# Reading a nanobody interface on a UPF0033 domain, swap by swap

A lysine on a helix of the target stood out in the starting complex, with its charged tip surrounded by polar and acidic side chains from a nanobody. The target was a UPF0033 domain-containing protein from Rhodospirillales, possibly just one domain of it. Every structure and change in binding described here was computed, and none was measured.

Target sequence: MTFVKTKLMIERMEPGKVLEVRLCGAEPLENVPRSIVEMGHRIVSCTAEVPNGAADASHVLVIEKSR

Starting nanobody: QVQLVETGGGLVQAGGSLRLSCAASGNISRILLMGWYRQAPGKQRELVAAIFSDGDPVYADSVQGRFTISRDNAKNAVYLQMNSLTPEDTAVYFCNADLGDYRRYRIIDDYWGQGTQVTVSS

Modelled complex:
């Protein structure tokens, strides 16, 4: 689900704009960034919201739309 | 927090129509994207239709031309008009809303309804 929504949002954004997405769980944390890079966009950062939390705790993924 | 309440599900014969409604309540901030997803038994939940706050809709290919999504920003509500229903449309339909900030594009806090059953008989 998270990737579908991320794709919907990115497709309407102008190039160079930044999208922030919250990811929760191991599957989205692994799959969403990979899929975004495959689409040709750049991962600016992926940062845990709670320091020293579990590896699958929530993260904020920051994506920059390329061209 | 935000609560989503779905209505309009039920039983209908093939070729018939239903209209789903979903209203958001609670500590409502900005809702950037609202939509409908469905899950049939033994299948993964899939997008049906979504609509941005500016009224720009997106549809799954399987429902294009038969379903119409609309949105009332004043009521924080989204509607799905489902026409020409077939048994393949039978599923639990879930309302979803994504909050955001107009300064940046964000998909940060999303909310789901409890689901409403749509059953299409032959």
């Amino acid at each position: 689900m998270t990737f579908v929504k991320t794709k919907l949002m990115i497709e309407r954004m102008e190039p160079g704009k930044v999208l922030e997405v919250r990811l929760c769980g191991a599957e989205p944390l692994e799959n969403v960034p990979r899929s975004i890079v495959e689409m040709g966009h750049r991962i600016v950062s992926c940062t845990a919201e709670v320091p020293n939390g579990a590896a699958d705790a929530s993260h904020v993924l920051v994506i920059e739309k390329s061209r | 927090q935000v609560q989503l309440v779905e209505t309009g599900g039920g039983l209908v014969q093939a070729g018939g129509s239903l209209r789903l409604s979903c209203a958001a309540s609670g500590n409502i901030s900005r809702i950037l994207l609202m939509g409908w997803y469905r899950q049939a038994p033994g299948k993964q939940r899939e997008l049906v239709a979504a609509i941005f706050s500016d009224g720009d809709p997106v549809y799954a290919d399987s429902v294009q031309g038969r379903f119409t999504i609309s949105r009332d920003n004043a009521k924080n509500a989204v509607y799905l008009q489902m026409n020409s229903l077939t048994p393949e449309d039978t599923a639990v339909y879930f309302c979803n809303a994504d909050l955001g900030d107009y300064r940046r594009y964000r998909i940060i806090d999303d909310y789901w309804g409890q689901g409403t059953q749509v059953t299409v008989s032959s």

Numbering runs sequentially along each chain and follows no antibody scheme. The lysine was target K5, met by the binder's N96, D98 and D110. Further along that helix, target L8 and R12 faced the binder's CDR2. CDR3 ran beside a target strand, pairing with the backbone of E20 and R22. Each step made one or more swaps in the best design so far.

## Step 1: I108L

With I108L in place, the target was predicted to be engaged about as well as by the starting design. In CDR3, I108 had rested against target R22 and formed a backbone hydrogen bond with it. Leucine kept only the packing, and the salt bridge from binder R104 to target E20 also disappeared. Apparently the exact shape of this nonpolar side chain mattered little. The swap was not kept.

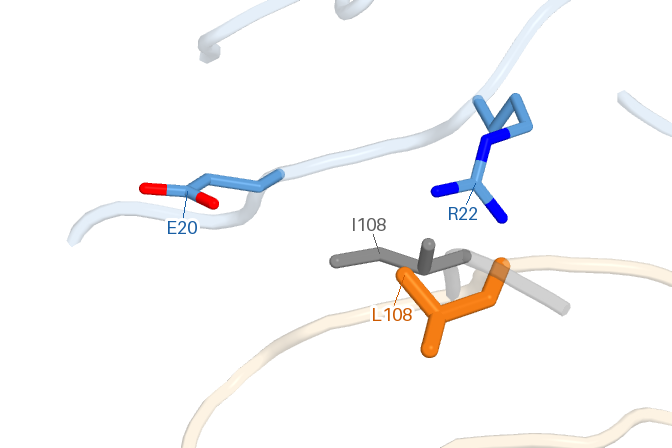
I108L beside target E20 and R22, with the old side chain gray, the new one orange and target residues blue. The close-ups each come from a single predicted structure, whose polar contacts are dashed; only those that persist from model to model count as bonds in the text.

## Step 2: I108E

Versus the starting design, I108E bound better in the prediction. Glutamate only grazed target R22, and binder R104 and I107 lost contacts with target E20 and K5, respectively. The contacts therefore did not explain the gain, although a negative charge near an arginine may help even without a close pairing. This became the best design so far.

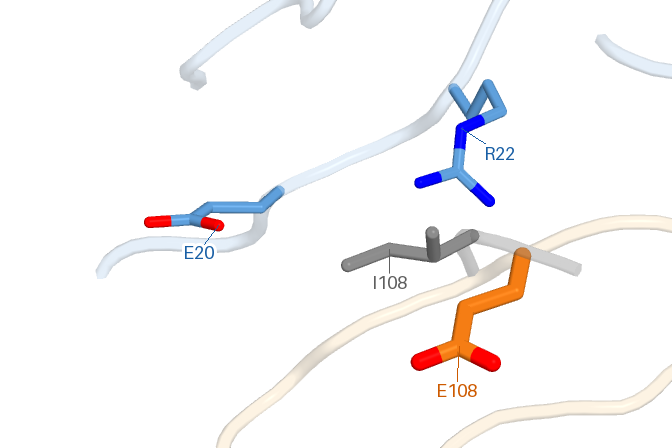
I108E with target E20 and R22.

## Step 3: N96Y

For N96Y, predicted affinity fell below that of the best design so far. The small amide of N96, at the base of CDR3, had hydrogen-bonded to target K5. The tyrosine variant could not be placed reliably on the target, so its contacts were unknown. A large ring may have crowded the lysine's surroundings. N96 stayed.

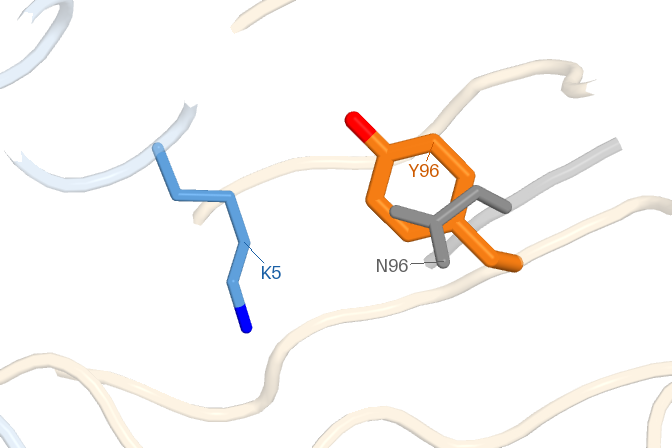
N96Y with target K5.

## Step 4: E108D

With E108D in place, the model engaged the target better than the best design so far had. Aspartate formed a salt bridge with target R22, which glutamate had hardly reached, and binder D56 and Y102 gained contact with target R12. Being one carbon shorter probably positioned the carboxylate better for the arginine. D108 was carried forward.

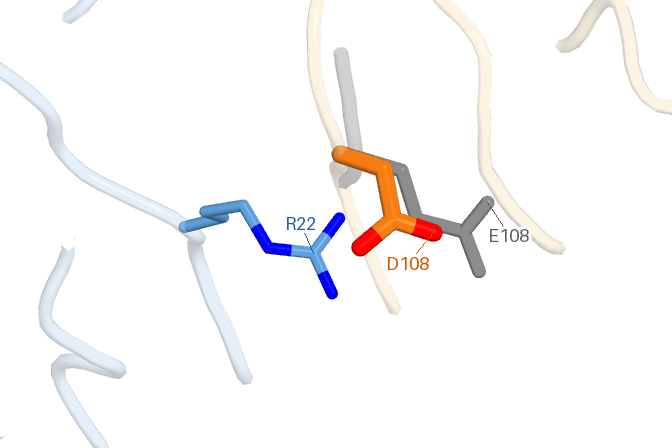
E108D with target R22.

## Step 5: N96S + I107S

Versus the best design so far, N96S + I107S was predicted to bind far worse. S96 preserved the hydrogen bond to target K5. I107, in CDR3, had lain between helix and strand against target M9, L19 and V21. Serine gave up that packing and the backbone bond to E20, touching target T2 and bonding to the R22 backbone as the pose shifted. Lost nonpolar contact was a plausible cause, though the swaps were not separated. Neither was kept.

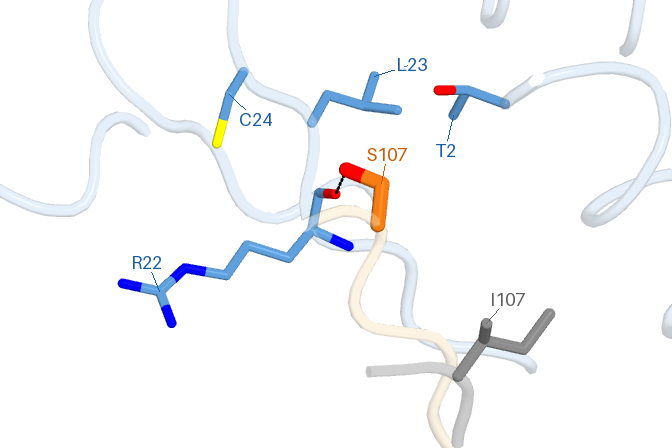
I107S with target T2, R22, L23 and C24, the old binder laid onto the new pose.

## Step 6: D109K

D109K left computed affinity far below that of the best design so far. By now D109, in CDR3, only brushed target R22 and C24, and lysine found no lasting partner. Such light contact hardly accounted for so large a drop. More likely, turning a negative charge into a positive one near R22 replaced attraction with repulsion. D109 was retained.

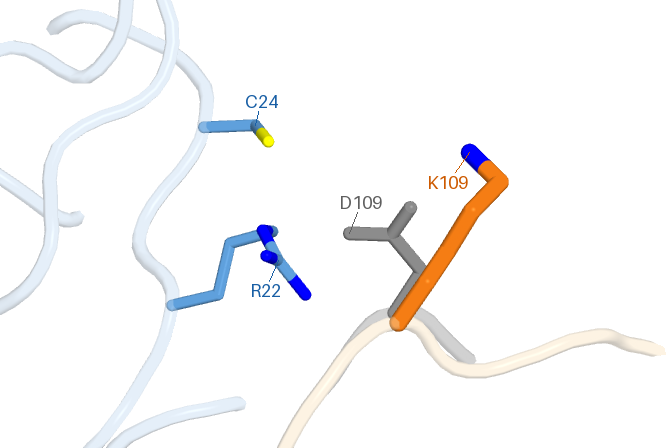
D109K with target R22 and C24.

## Step 7: Y105E

With Y105E in place, predicted engagement was far poorer than for the best design so far. Y105, in CDR3, had covered target M9, M13, K17 and L19 while its backbone paired with E20. No trustworthy pose emerged for the variant. Despite the lysine, this patch was mostly nonpolar, and a carboxylate was probably a poor substitute for a ring. The swap was dropped.

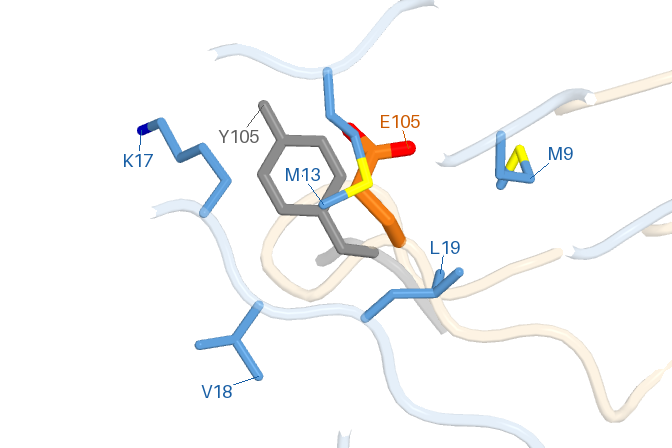
Y105E with target M9, M13, K17, V18 and L19.

## Step 8: Y105F + R106P

Compared with the best design so far, Y105F + R106P bound far worse in the model. F105 lost the tyrosine's packing and backbone bond, and merely skimmed target E20. Its neighbor R106 had formed a salt bridge with E20, whereas proline made no stable contact. Proline restricts the backbone and lacks an amide hydrogen, so it may have disrupted the strand pairing, but its effect was not isolated. Both swaps were discarded.

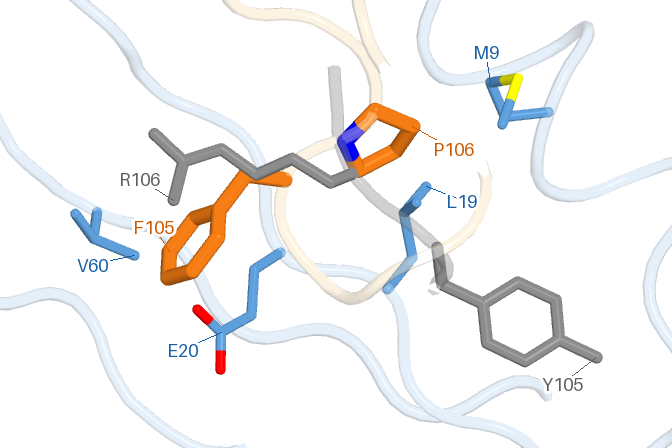
Y105F + R106P with target M9, L19, E20 and V60, the old binder laid onto the new pose.

## Step 9: I107F

For I107F, predicted affinity was lower than in the best design so far. Phenylalanine maintained the backbone bonds to target E20 and R22 and the packing against M9 and V21, but exchanged L19 for K5. A flat, rigid ring seemed to fit the groove between helix and strand less well than an aliphatic chain. I107 remained.

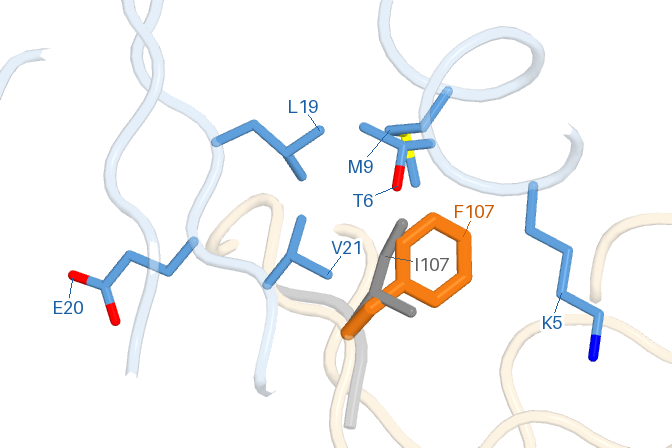
I107F with target K5, T6, M9, L19, E20 and V21.

## Step 10: N96E + I107V

With N96E + I107V in place, the target was expected to be held far more weakly than by the best design so far. There was no dependable pose to inspect. Glutamate might have seemed a natural partner for target K5, but it could have crowded the acids already there, while valine could have underfilled the groove. Either or both might have been responsible, and neither was kept.

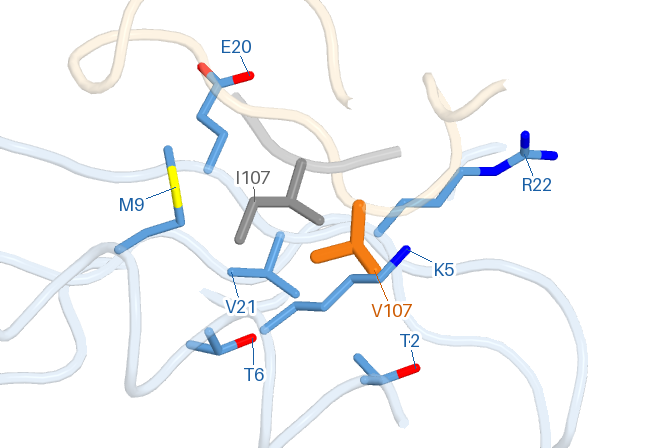
I107V with target T2, K5, T6, M9, E20, V21 and R22.

## Step 11: F52M

Versus the best design so far, F52M was computed to bind far worse. The ring of F52, in CDR2, had sat against L8, M9 and R12 on the target helix. With methionine, the binder's placement became uncertain. Nonpolar character alone appeared insufficient, perhaps because a flat ring can both cover nonpolar residues and lie against an arginine. F52 stayed.

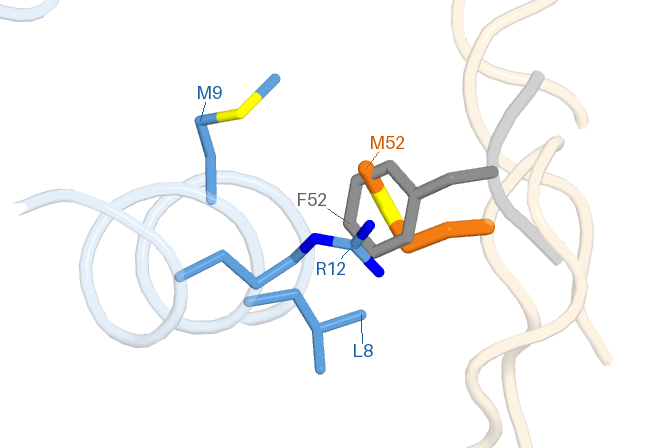
F52M with target L8, M9 and R12.

## Step 12: I107W

Predicted affinity with I107W dropped far below that of the best design so far. Tryptophan touched target K5 and M9 on the helix but lost L19, V21 and the backbone bonds to E20 and R22. This extended the pattern seen with phenylalanine: the larger ring probably pried CDR3 away from the strand. The swap was set aside.

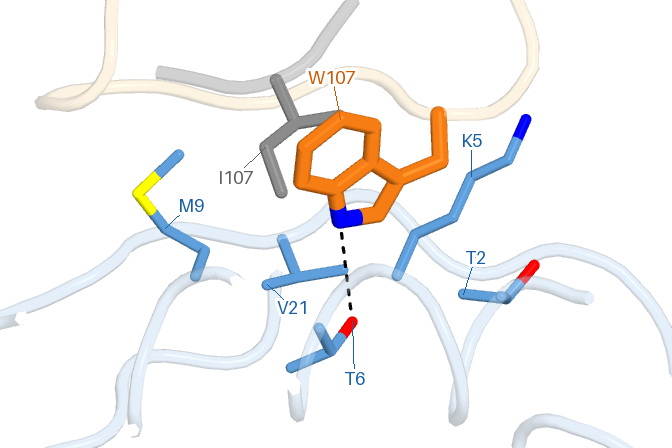
I107W with target T2, K5, T6, M9 and V21, the old binder laid onto the new pose.

## Step 13: Y105G

With Y105G in place, modelled engagement was worse than for the best design so far. Glycine kept the backbone bond to target E20 but had no side chain to cover M9, M13, K17 and L19. The ring thus seemed to contribute beyond the backbone pairing. The milder loss than with glutamate suggested that a negative charge here cost more than an empty space. Y105 was retained.

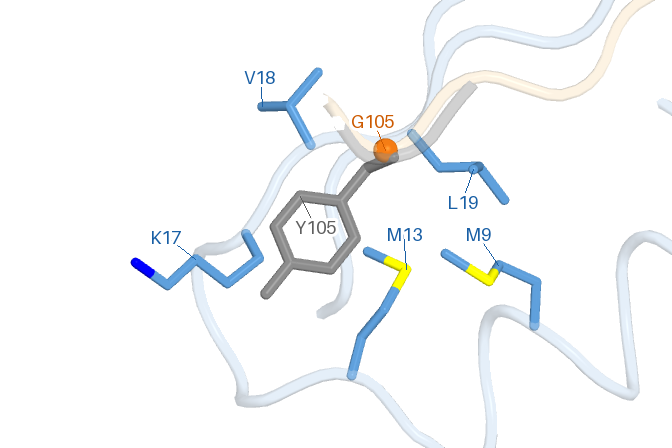
Y105G with target M9, M13, K17, V18 and L19.

## Step 14: D54Q + I107K

Against the best design so far, D54Q + I107K was predicted to bind far worse. No convincing pose was found. Glutamine removed the charge that CDR2 had paired with target R12, and lysine introduced a positive charge at the nonpolar groove, close to target K5 and R22. Both looked chemically unfavorable, but their shares could not be told apart. Neither was carried forward.

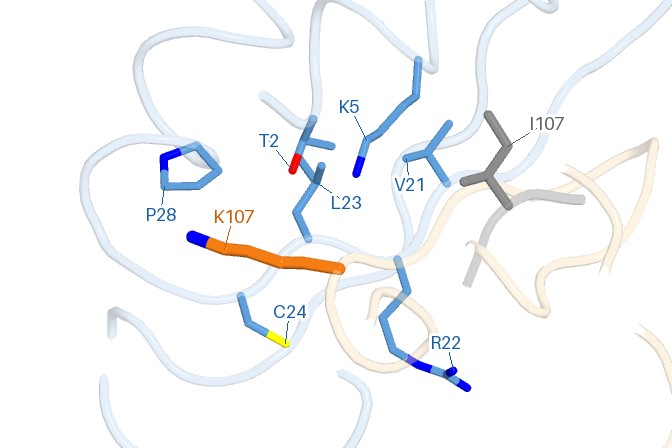
I107K with target T2, K5, V21, R22, L23, C24 and P28, the variant laid onto the earlier design's pose.

## Step 15: D108W

For D108W, expected affinity was far lower than in the best design so far. Tryptophan leaned on target R22 and V60 in place of the salt bridge, and binder D56 and Y102 lost contacts with target R12 and M9, respectively. Together with the leucine and acidic variants, this suggested that position 108 benefited from negative charge and tolerated a large ring poorly. D108 stayed.

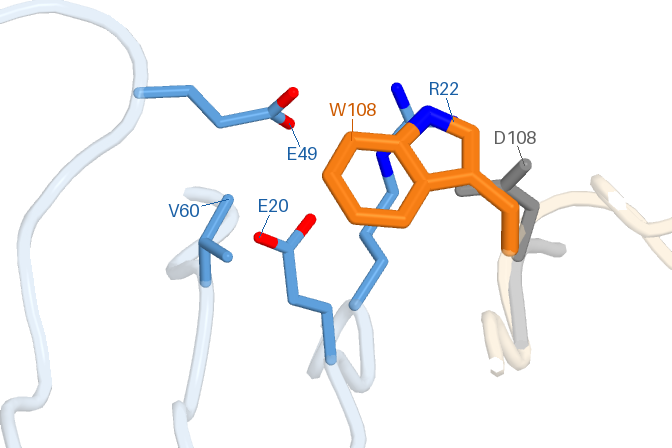
D108W with target E20, R22, E49 and V60.

## Step 16: I107M + D110E

With I107M + D110E in place, the target was predicted to be engaged better than by the best design so far. Methionine kept isoleucine's packing and backbone bonds while also reaching target K5 and T6. E110, in CDR3, preserved the salt bridge to K5 and added a hydrogen bond to target T2. Framework W112 also settled against K5. A flexible chain in the groove and a longer acid could each have helped, but neither was tried alone. Both were carried forward.

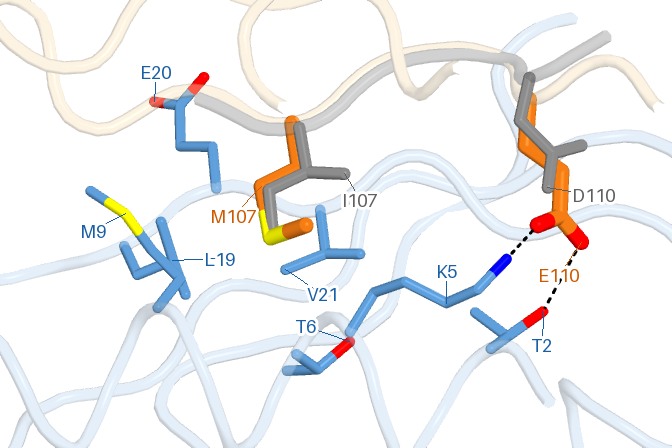
I107M + D110E with target T2, K5, T6, M9, L19, E20 and V21.

## Step 17: F52L

Versus the best design so far, F52L bound far worse in the prediction. Leucine still touched target R12 but no longer reached L8 or M9, and binder D54 lost its salt bridge to R12. As with methionine, an aliphatic chain did not replace the ring, which may also have steadied neighboring contacts. F52 was retained.

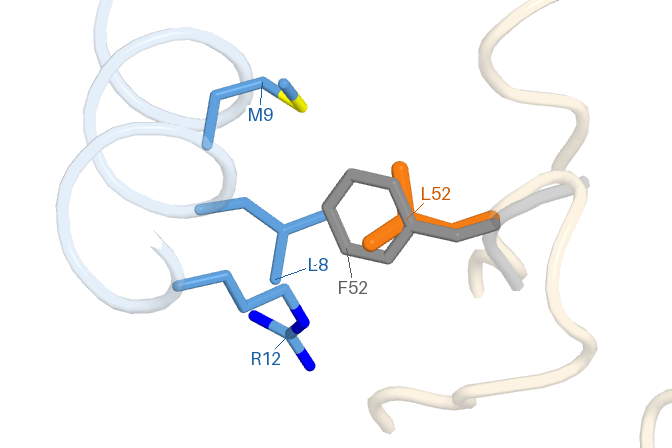
F52L with target L8, M9 and R12.

## Step 18: Y105F + D109I

With Y105F + D109I, computed affinity fell far short of the best design so far. F105 kept the tyrosine's contacts and added target M9. D109 had by then regained a salt bridge with target R22, whereas isoleucine only rested against it. Binder D108, whose own bridge had lapsed, paired with R22 again. Losing the charge at 109 was a plausible cause, consistent with D109K, but loss of the tyrosine hydroxyl could not be ruled out. Neither swap was kept.

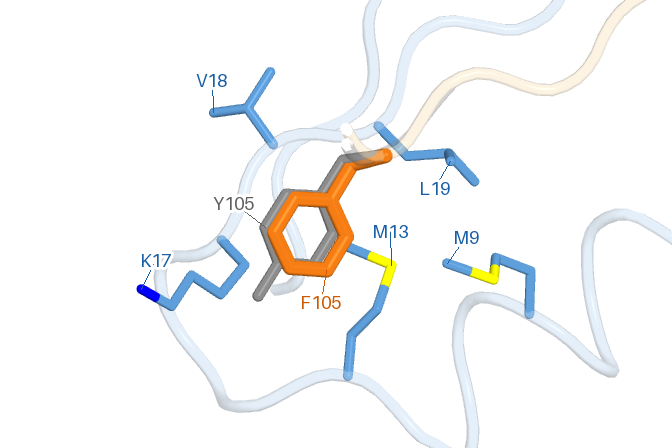
Y105F with target M9, M13, K17, V18 and L19.

## The final design

The best design overall came from step 16. It differed from the start by I107M + I108D + D110E, had a confidently modelled interface and was predicted to bind far better.

Final nanobody: QVQLVETGGGLVQAGGSLRLSCAASGNISRILLMGWYRQAPGKQRELVAAIFSDGDPVYADSVQGRFTISRDNAKNAVYLQMNSLTPEDTAVYFCNADLGDYRRYRMDDEYWGQGTQVTVSS

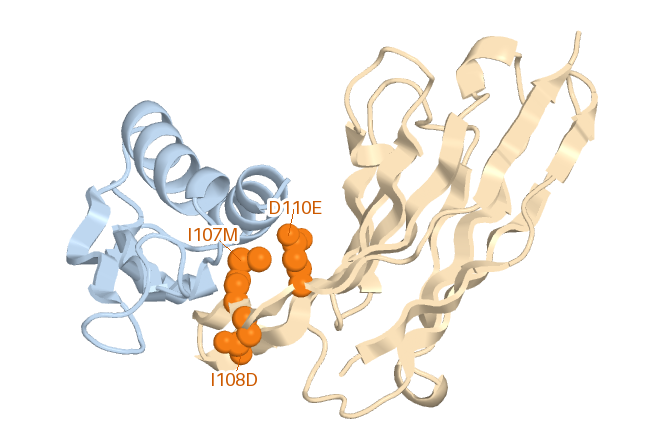
The whole final complex, with the target pale blue, the binder pale orange and side chains that differ from the start as orange spheres.

## What this target wants from a binder

The predictions favored a CDR3 paired with the target backbone at E20 and R22, with a medium-sized, nonaromatic, nonpolar side chain at 107 against target M9, L19 and V21. Isoleucine served, and methionine did best in company with E110. Rings at 107 were disfavored, and small or charged residues appeared only in double swaps that fared badly. The models also preferred tyrosine at 105, over target M13, K17 and L19, and phenylalanine at 52, against target L8, M9 and R12.

Around these nonpolar contacts, the predictions favored complementary charge. Binder D54 and D56 met target R12, D98 and E110 joined the small, polar N96 at target K5, and R106 met target E20. Near target R22, aspartate was preferred at both 108 and 109, even though the salt bridge moved between them. The changes to avoid, by these predictions, were large rings at 96, 107 or 108, a positive charge at 109, and loss of the ring at 52 or 105.